Nanobody variants against an Acetobacteraceae response regulator

The target was a DNA-binding response regulator from Acetobacteraceae, possibly a single domain of the full protein. The site combined a helix near the N-terminus with a loop and the start of a helix near the C-terminus, offering hydrophobic side chains alongside charged ones.

Target sequence: MTSGRHILLVEDESAIADLICTALEASDLRVTACAGVQPALETVELGPIALAIVDLSLPDGPPDRLIARLKAGGVPLIAISGDPAGLAALAPIPTLEKPFRIRALMDLVHTTLDGAAG

Starting nanobody (VHH) sequence: EVQLVESGGGLVQPGGSLRLSCAASGFNIIVSLNSWVRQAPGKGLEWIGRIDFRGITEYNPSLKSLVTISRDNSKNTLYLQMNSLRAEDTATYYCAKEELEVLPGVIGPGGIEYWGQGTTVTVSS

Computed backbone of the complex, before any changes:
Amino acid sequence: MTSGRHILLVEDESAIADLICTALEASDLRVTACAGVQPALETVELGPIALAIVDLSLPDGPPDRLIARLKAGGVPLIAISGDPAGLAALAPIPTLEKPFRIRALMDLVHTTLDGAAG
Amino acid sequence: EVQLVESGGGLVQPGGSLRLSCAASGFNIIVSLNSWVRQAPGKGLEWIGRIDFRGITEYNPSLKSLVTISRDNSKNTLYLQMNSLRAEDTATYYCAKEELEVLPGVIGPGGIEYWGQGTTVTVSS
């Protein structure tokens, strides 16, 4: 009973969240989309997350405490931003700089889920 | 590998109707922009329309009364329904996969990434 691994998506733009959720669900992944840091932290406390996809530009502030919580829990991360300096500061976390193609995100998701654990 | 295979072309009488199919493999049509384009003999490419991941369609205004784009997600197949066909609708019809880009605050087209081989429609008495 491990199909449909649970992905946390933190993205405040509803159209972008809808696209990414659609892509994840088409790959048989279960997703919870949160529009900010606070609801994302609440989701992390409810159960295991296989991967978190976090946009660094959120309405309730920078996601520093969410990222720290995810790292402390051993949750793999992908960070998304339009600011390359912000992404560089997160190395070695996998990152995507906007603009990006949805295929690039999905490839990174699969690589991270498949290869991170060995 | 990504493939798009059109079918359903052939000879049809003026005023007739035809449904073209585009079977997709190597990707899931629900997570892309999918388009129909045609090329009449000796003419350039003419965009017909597209369908996005939400199922929302957009059409070339000059063709919108003649065509309907739909899809069957369970068959990973795109359709083009054409009605009231005229001789000027004689063309090779292509389906295409467009990439979606995520930009700050918006989603946009990333350009046509793959084309099918085409299916020919001839409208003649």
């Amino acid at each position: 009973m491990t199909s449909g691994r649970h992905i946390l998506l933190v993205e405040d733009e509803s159209a972008i969240a809808d696209l990414i959720c659609t892509a994840l669900e088409a790959s048989d992944l279960r997703v919870t989309a949160c529009a900010g840091v606070q609801p994302a932290l609440e989701t992390v406390e409810l159960g295991p997350i296989a991967l978190a996809i976090v946009d660094l530009s959120l309405p309730d502030g920078p996601p520093d405490r969410l990222i720290a919580r995810l790292k402390a829990g051993g949750v793999p991360l992908i960070a998304i931003s339009g600011d390359p300096a912000g992404l560089a500061a997160l190395a070695p976390i996998p990152t995507l700089e906007k603009p990006f193609r949805i295929r690039a995100l999905m490839d990174l998701v699969h690589t991270t889920l498949d290869g991170a654990a060995g | 590998e990504v493939q798009l295979v059109e079918s359903g072309g052939g000879l049809v009488q003026p005023g007739g109707s035809l449904r073209l199919s585009c079977a997709a493999s190597g990707f899931n049509i629900i997570v892309s922009l999918n388009s129909w384009v045609r090329q009449a003999p000796g003419k350039g490419l003419e965009w017909i329309g597209r369908i996005d991941f939400r199922g929302i369609t957009e059409y070339n205004p000059s063709l919108k009364s003649l065509v309907t784009i739909s899809r069957d997600n369970s068959k990973n197949t795109l359709y083009l329904q054409m009605n009231s066909l005229r001789a000027e609708d004689t063309a090779t019809y292509y389906c295409a996969k467009e990439e979606l880009e995520v930009l700050p605050g918006v989603i946009g087209p990333g350009g046509i990434e793959y084309w099918g081989q085409g299916t020919t429609v001839t409208v003649s008495s």

All structures and outcomes here were predicted by computation, and none was tested experimentally. Residues are numbered sequentially along each chain, not by an antibody scheme. Each round altered the best design so far, called the incumbent.

In the starting design, binder I30 and V31 in CDR1 and F53 in CDR2 lay along the target helix bearing D18, L19, T22 and A23. CDR3 reached the same helix at A15, I16 and L19 and also followed the target segment from K98 to R103, making backbone hydrogen bonds with it.

Round 1 tried R54K in CDR2, and the binder's predicted hold on the target was essentially unchanged. The arginine had only grazed target A15, whereas the lysine formed a salt bridge with target D18. The swap preserved the positive charge, and the new pairing brought no evident advantage, so the starting design stayed.

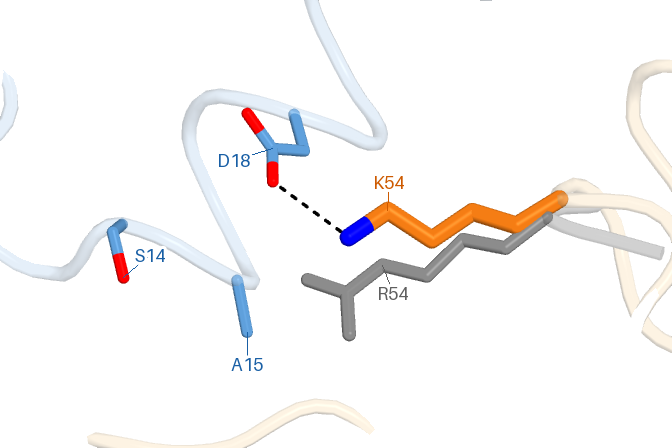
R54K beside target S14, A15 and D18, with the old side chain in gray, the new one in orange and target residues in blue. Throughout, dashed lines are the polar contacts of just the one model drawn; some don't hold up in repeat predictions, and the text doesn't count them.

In round 2, predicted binding after I30Y in CDR1 remained comparable. Isoleucine and tyrosine both rested against target T22, and the larger ring found no additional partner. The mutation was not kept.

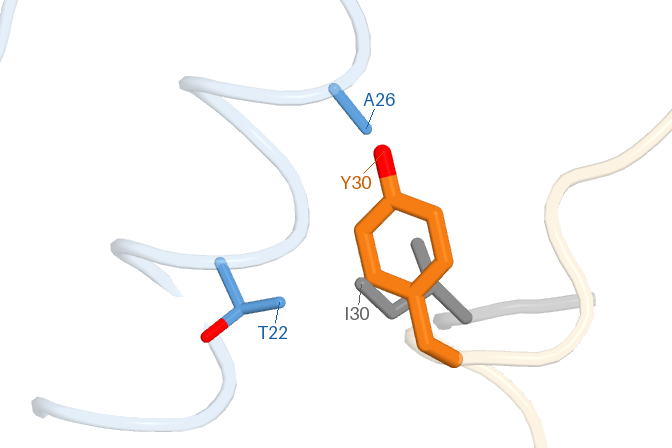
I30Y with target T22 and A26.

Upon V102M in CDR3, in round 3, the complex was predicted to form less readily. The valine had packed against target I16 and F100 while its backbone hydrogen-bonded to that of F100. The methionine variant could not be placed reliably, leaving its contacts unknown. A long, flexible side chain may have suited this spot less well than a compact, β-branched one, and valine was retained.

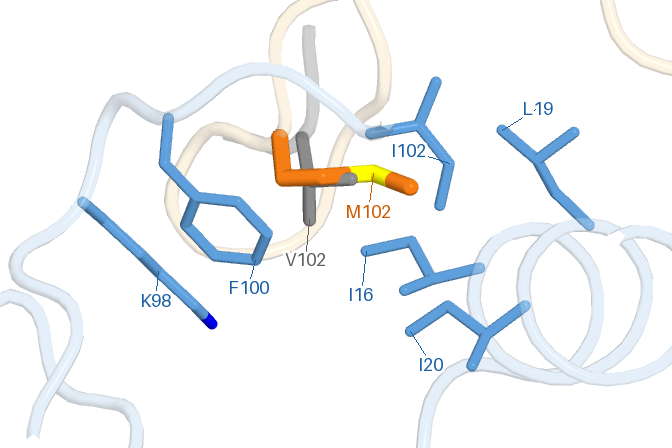
V102M among target I16, L19, I20, K98, F100 and I102.

With L100Y in CDR3, in round 4, the modelled hold on the target tightened. The tyrosine preserved the leucine's contact with target L19 and its backbone hydrogen bond to target I102, and it also packed against that isoleucine. Elsewhere, binder E101 came against target P99, and binder E113 gained a salt bridge with target R101. The ring plausibly helped by spanning hydrophobic residues on both helices. This variant became the incumbent.

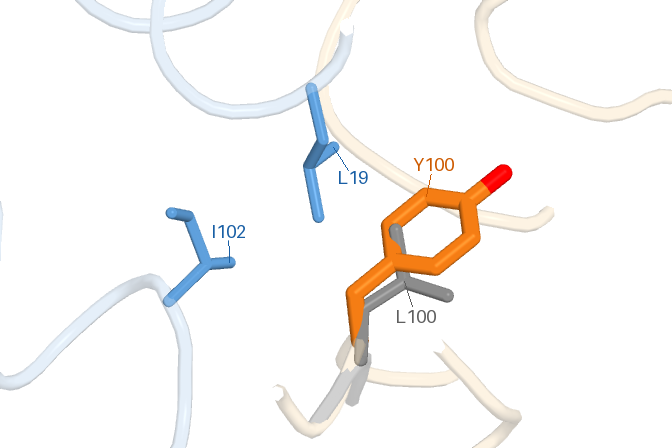
L100Y with target L19 and I102.

Round 5 introduced G110L in CDR3, after which predicted binding remained comparable. The glycine's backbone hydrogen bond to target R101 gave way to leucine packing on the same residue, and binder E99 gained a salt bridge with it. These changes may have offset one another, and the mutation was not carried forward.

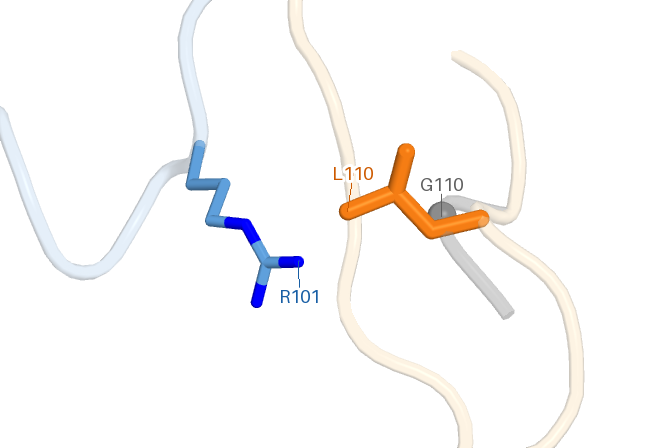
G110L next to target R101.

Upon R54Y in round 6, the complex was expected to form less readily. In this incumbent the CDR2 arginine made a salt bridge with target D18, which the tyrosine replaced with a hydrogen bond. Binder N28 picked up a contact with target A26, but binder E99 lost a salt bridge with target R103. A neutral side chain was probably a poorer partner for the aspartate than a positive one. Arginine stayed.

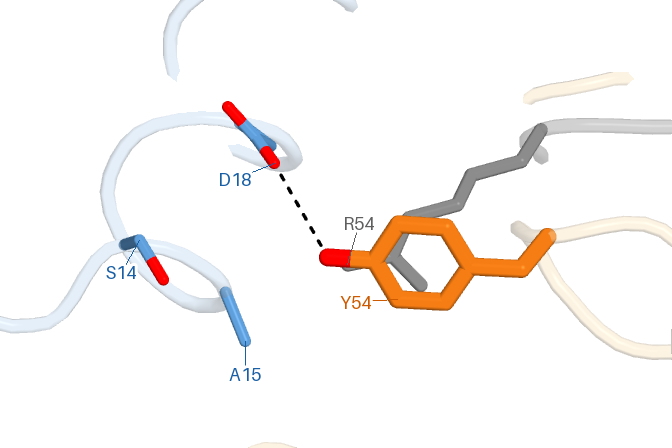
R54Y near target S14, A15 and D18.

Round 7 repeated R54K, now alongside Y100, and the binder's computed hold was about the same. Lysine maintained the arginine's salt bridge with target D18 and also lay against that residue. Together with the tyrosine result, this suggested that charge mattered more than exact shape here. The incumbent was unchanged.

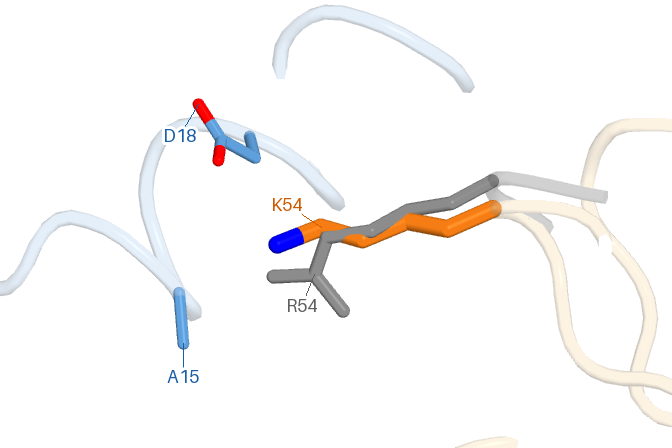
R54K with target A15 and D18.

After N34D in CDR1, in round 8, modelled binding remained comparable. Neither residue touched the target consistently. Elsewhere, binder E99 gained packing against target R103 and binder K97 no longer sat near that like charge, while binder Y100 lost its packing on target I102. These indirect shifts gave no net benefit, and asparagine was retained.

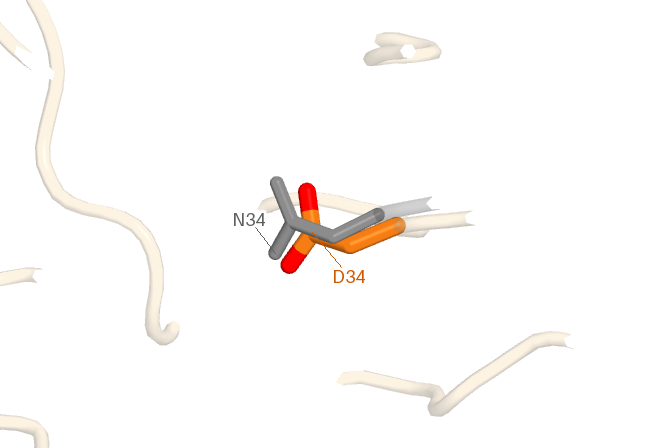
N34D, with no target residue near enough to be drawn.

Upon E101V in CDR3, in round 9, the complex was predicted to form more readily. The glutamate had packed against target P99, whereas the valine only brushed target P99, F100 and R101, so its own contacts did not explain the gain. Binder E99 did add packing against target R103, and an uncharged residue may have been easier to accommodate at position 101. The variant carrying L100Y+E101V became the incumbent.

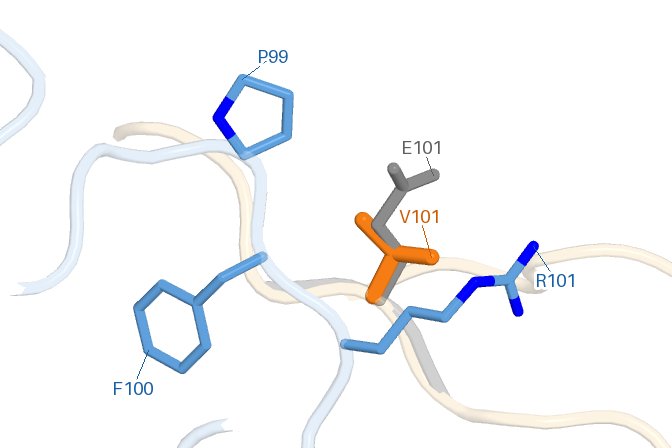
E101V beside target P99, F100 and R101.

With G110L on this background, in round 10, the predicted hold was little changed. The glycine had been in only faint contact with target R101, and leucine packed against it. However, binder E99 lost contact with target I102, and binder E113 lost its salt bridge with target R103. Added packing again appeared to come with a trade, and glycine stayed.

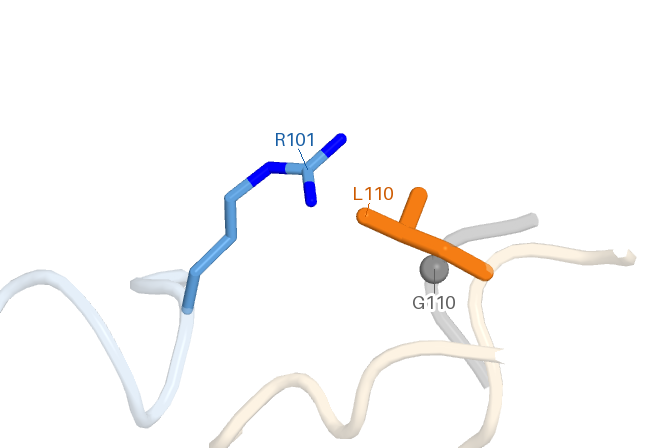
G110L with target R101.

Round 11 made V31I in CDR1, and computed binding remained comparable. Both side chains sat against target T22 and A23, so the extra carbon reached nothing new on the helix. The mutation was not kept.

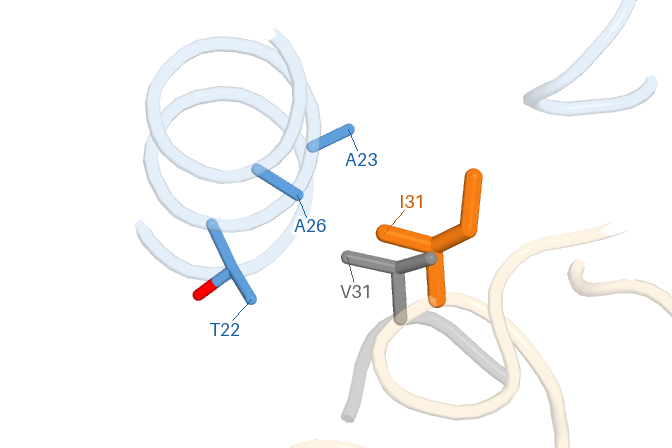
V31I near target T22, A23 and A26.

Upon V101L in round 12, the modelled complex formed about as readily as before. Leucine turned the valine's glancing contacts with target P99, F100 and R101 into fuller packing. That this did not help suggested that removing the glutamate had mattered more than covering this part of the target loop. Valine remained.

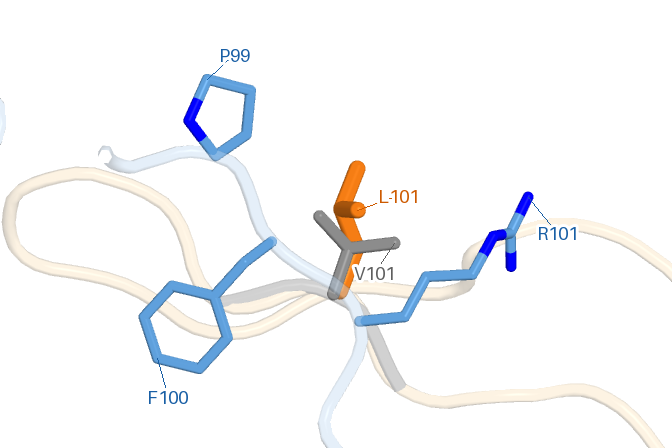
V101L alongside target P99, F100 and R101.

With Y100E in round 13, the binder's predicted hold loosened sharply. Glutamate still touched target L19 and kept the backbone hydrogen bond to target I102, but lacked the tyrosine's packing on that residue. Neighbouring binder E99 also lost its packing against target I102 and R103. Putting a carboxylate in place of a ring beside hydrophobic side chains probably carried a heavy desolvation cost. The incumbent stood.

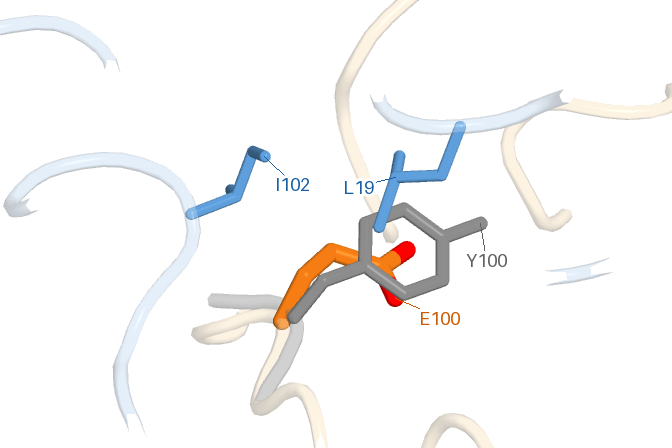
Y100E with target L19 and I102.

Round 14 combined Y100F+V102W in CDR3, and predicted binding deteriorated greatly. No dependable arrangement emerged to show what became of the tyrosine's contacts with target L19 and I102, or the valine's with target I16 and F100. Tryptophan may have been too bulky, in keeping with the methionine result, but loss of the tyrosine hydroxyl could also have contributed. Neither mutation was tried alone, and neither was kept.

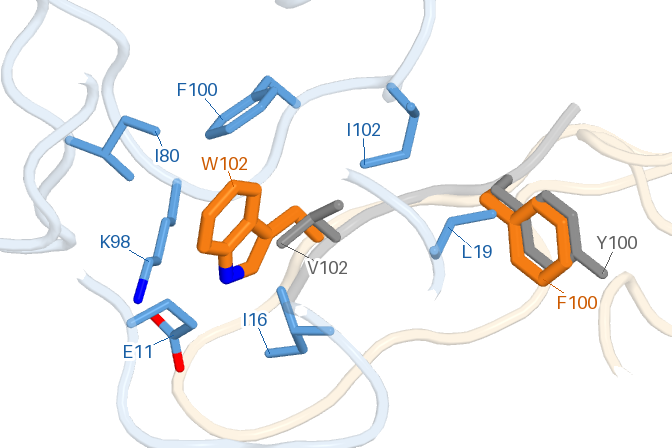
Y100F+V102W among target E11, I16, L19, I80, K98, F100 and I102.

Upon V102I+V106G in CDR3, in round 15, the complex was expected to form more readily. The new isoleucine retained the valine's packing on target I16 and F100 and its backbone hydrogen bond to F100, and also reached target I20 and K98. Binder position 106 only skimmed target I16 before and after, while binder L103 lost contact with target P99. Isoleucine may have filled the space better while keeping β-branching, and glycine may have eased the loop's conformation, but their contributions were not separated. Both passed into the incumbent.

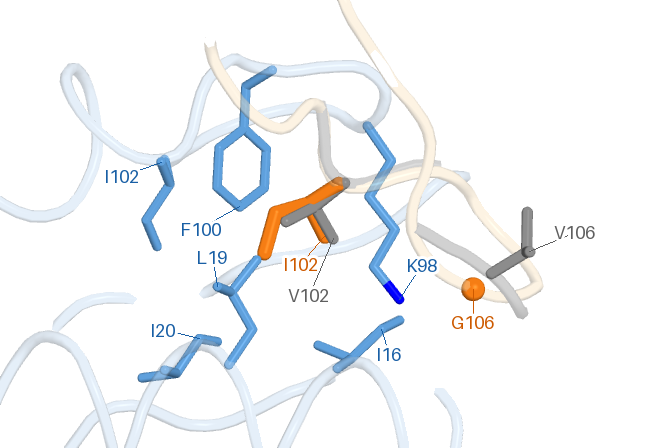
V102I+V106G with target I16, L19, I20, K98, F100 and I102.

With Y100V in round 16, the computed hold became much looser. Like tyrosine, valine touched target L19 and I102 and made the backbone hydrogen bond, and binder I102 even gained contacts with those same target residues. However, binder F53 lost contact with target T22, and binder E99 lost both its packing on target R103 and its hydrogen bond to that residue's backbone. The smaller side chain may have let the binder settle differently, at the expense of contacts on either side. Tyrosine was retained.

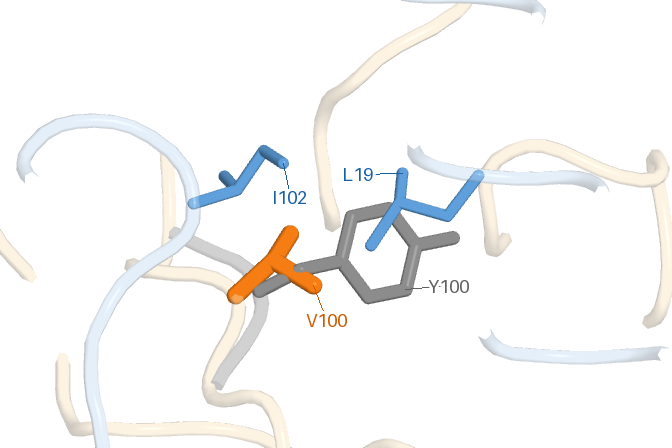
Y100V beside target L19 and I102.

The best design in the series was that of round 15, carrying L100Y+E101V+V102I+V106G. It was predicted to bind far better than the starting design, with moderate confidence in the modelled interface.

Final sequence: EVQLVESGGGLVQPGGSLRLSCAASGFNIIVSLNSWVRQAPGKGLEWIGRIDFRGITEYNPSLKSLVTISRDNSKNTLYLQMNSLRAEDTATYYCAKEEYVILPGGIGPGGIEYWGQGTTVTVSS

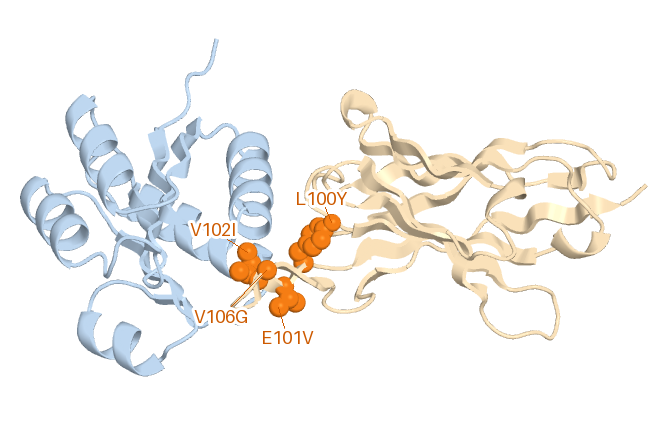
The whole final complex, with the target in pale blue, the binder in pale orange and side chains that differ from the start as orange spheres.

Overall, the predictions favored a CDR3 that paired its backbone with target F100 and I102 while covering the hydrophobic surface around target I16 and L19. At binder position 100 they favored tyrosine, spanning target L19 and I102, over leucine and especially over valine or glutamate. At binder 102 they favored a β-branched hydrophobic residue, with isoleucine ranking best when accompanied by glycine at 106. At binder 101, valine beat glutamate and leucine served about as well as valine.

Around this core, the favored design placed binder V31, F53 and I107 against the N-terminal helix, P104 against target K98, and the acidic E99 and E113 by target R103. A positive residue at binder 54, either arginine or lysine, suited target D18. Extra bulk at binder 30, 31 or 110 brought no predicted gain. The predictions argued against tyrosine at binder 54, a small or acidic residue at 100, and methionine or, less certainly, tryptophan at 102.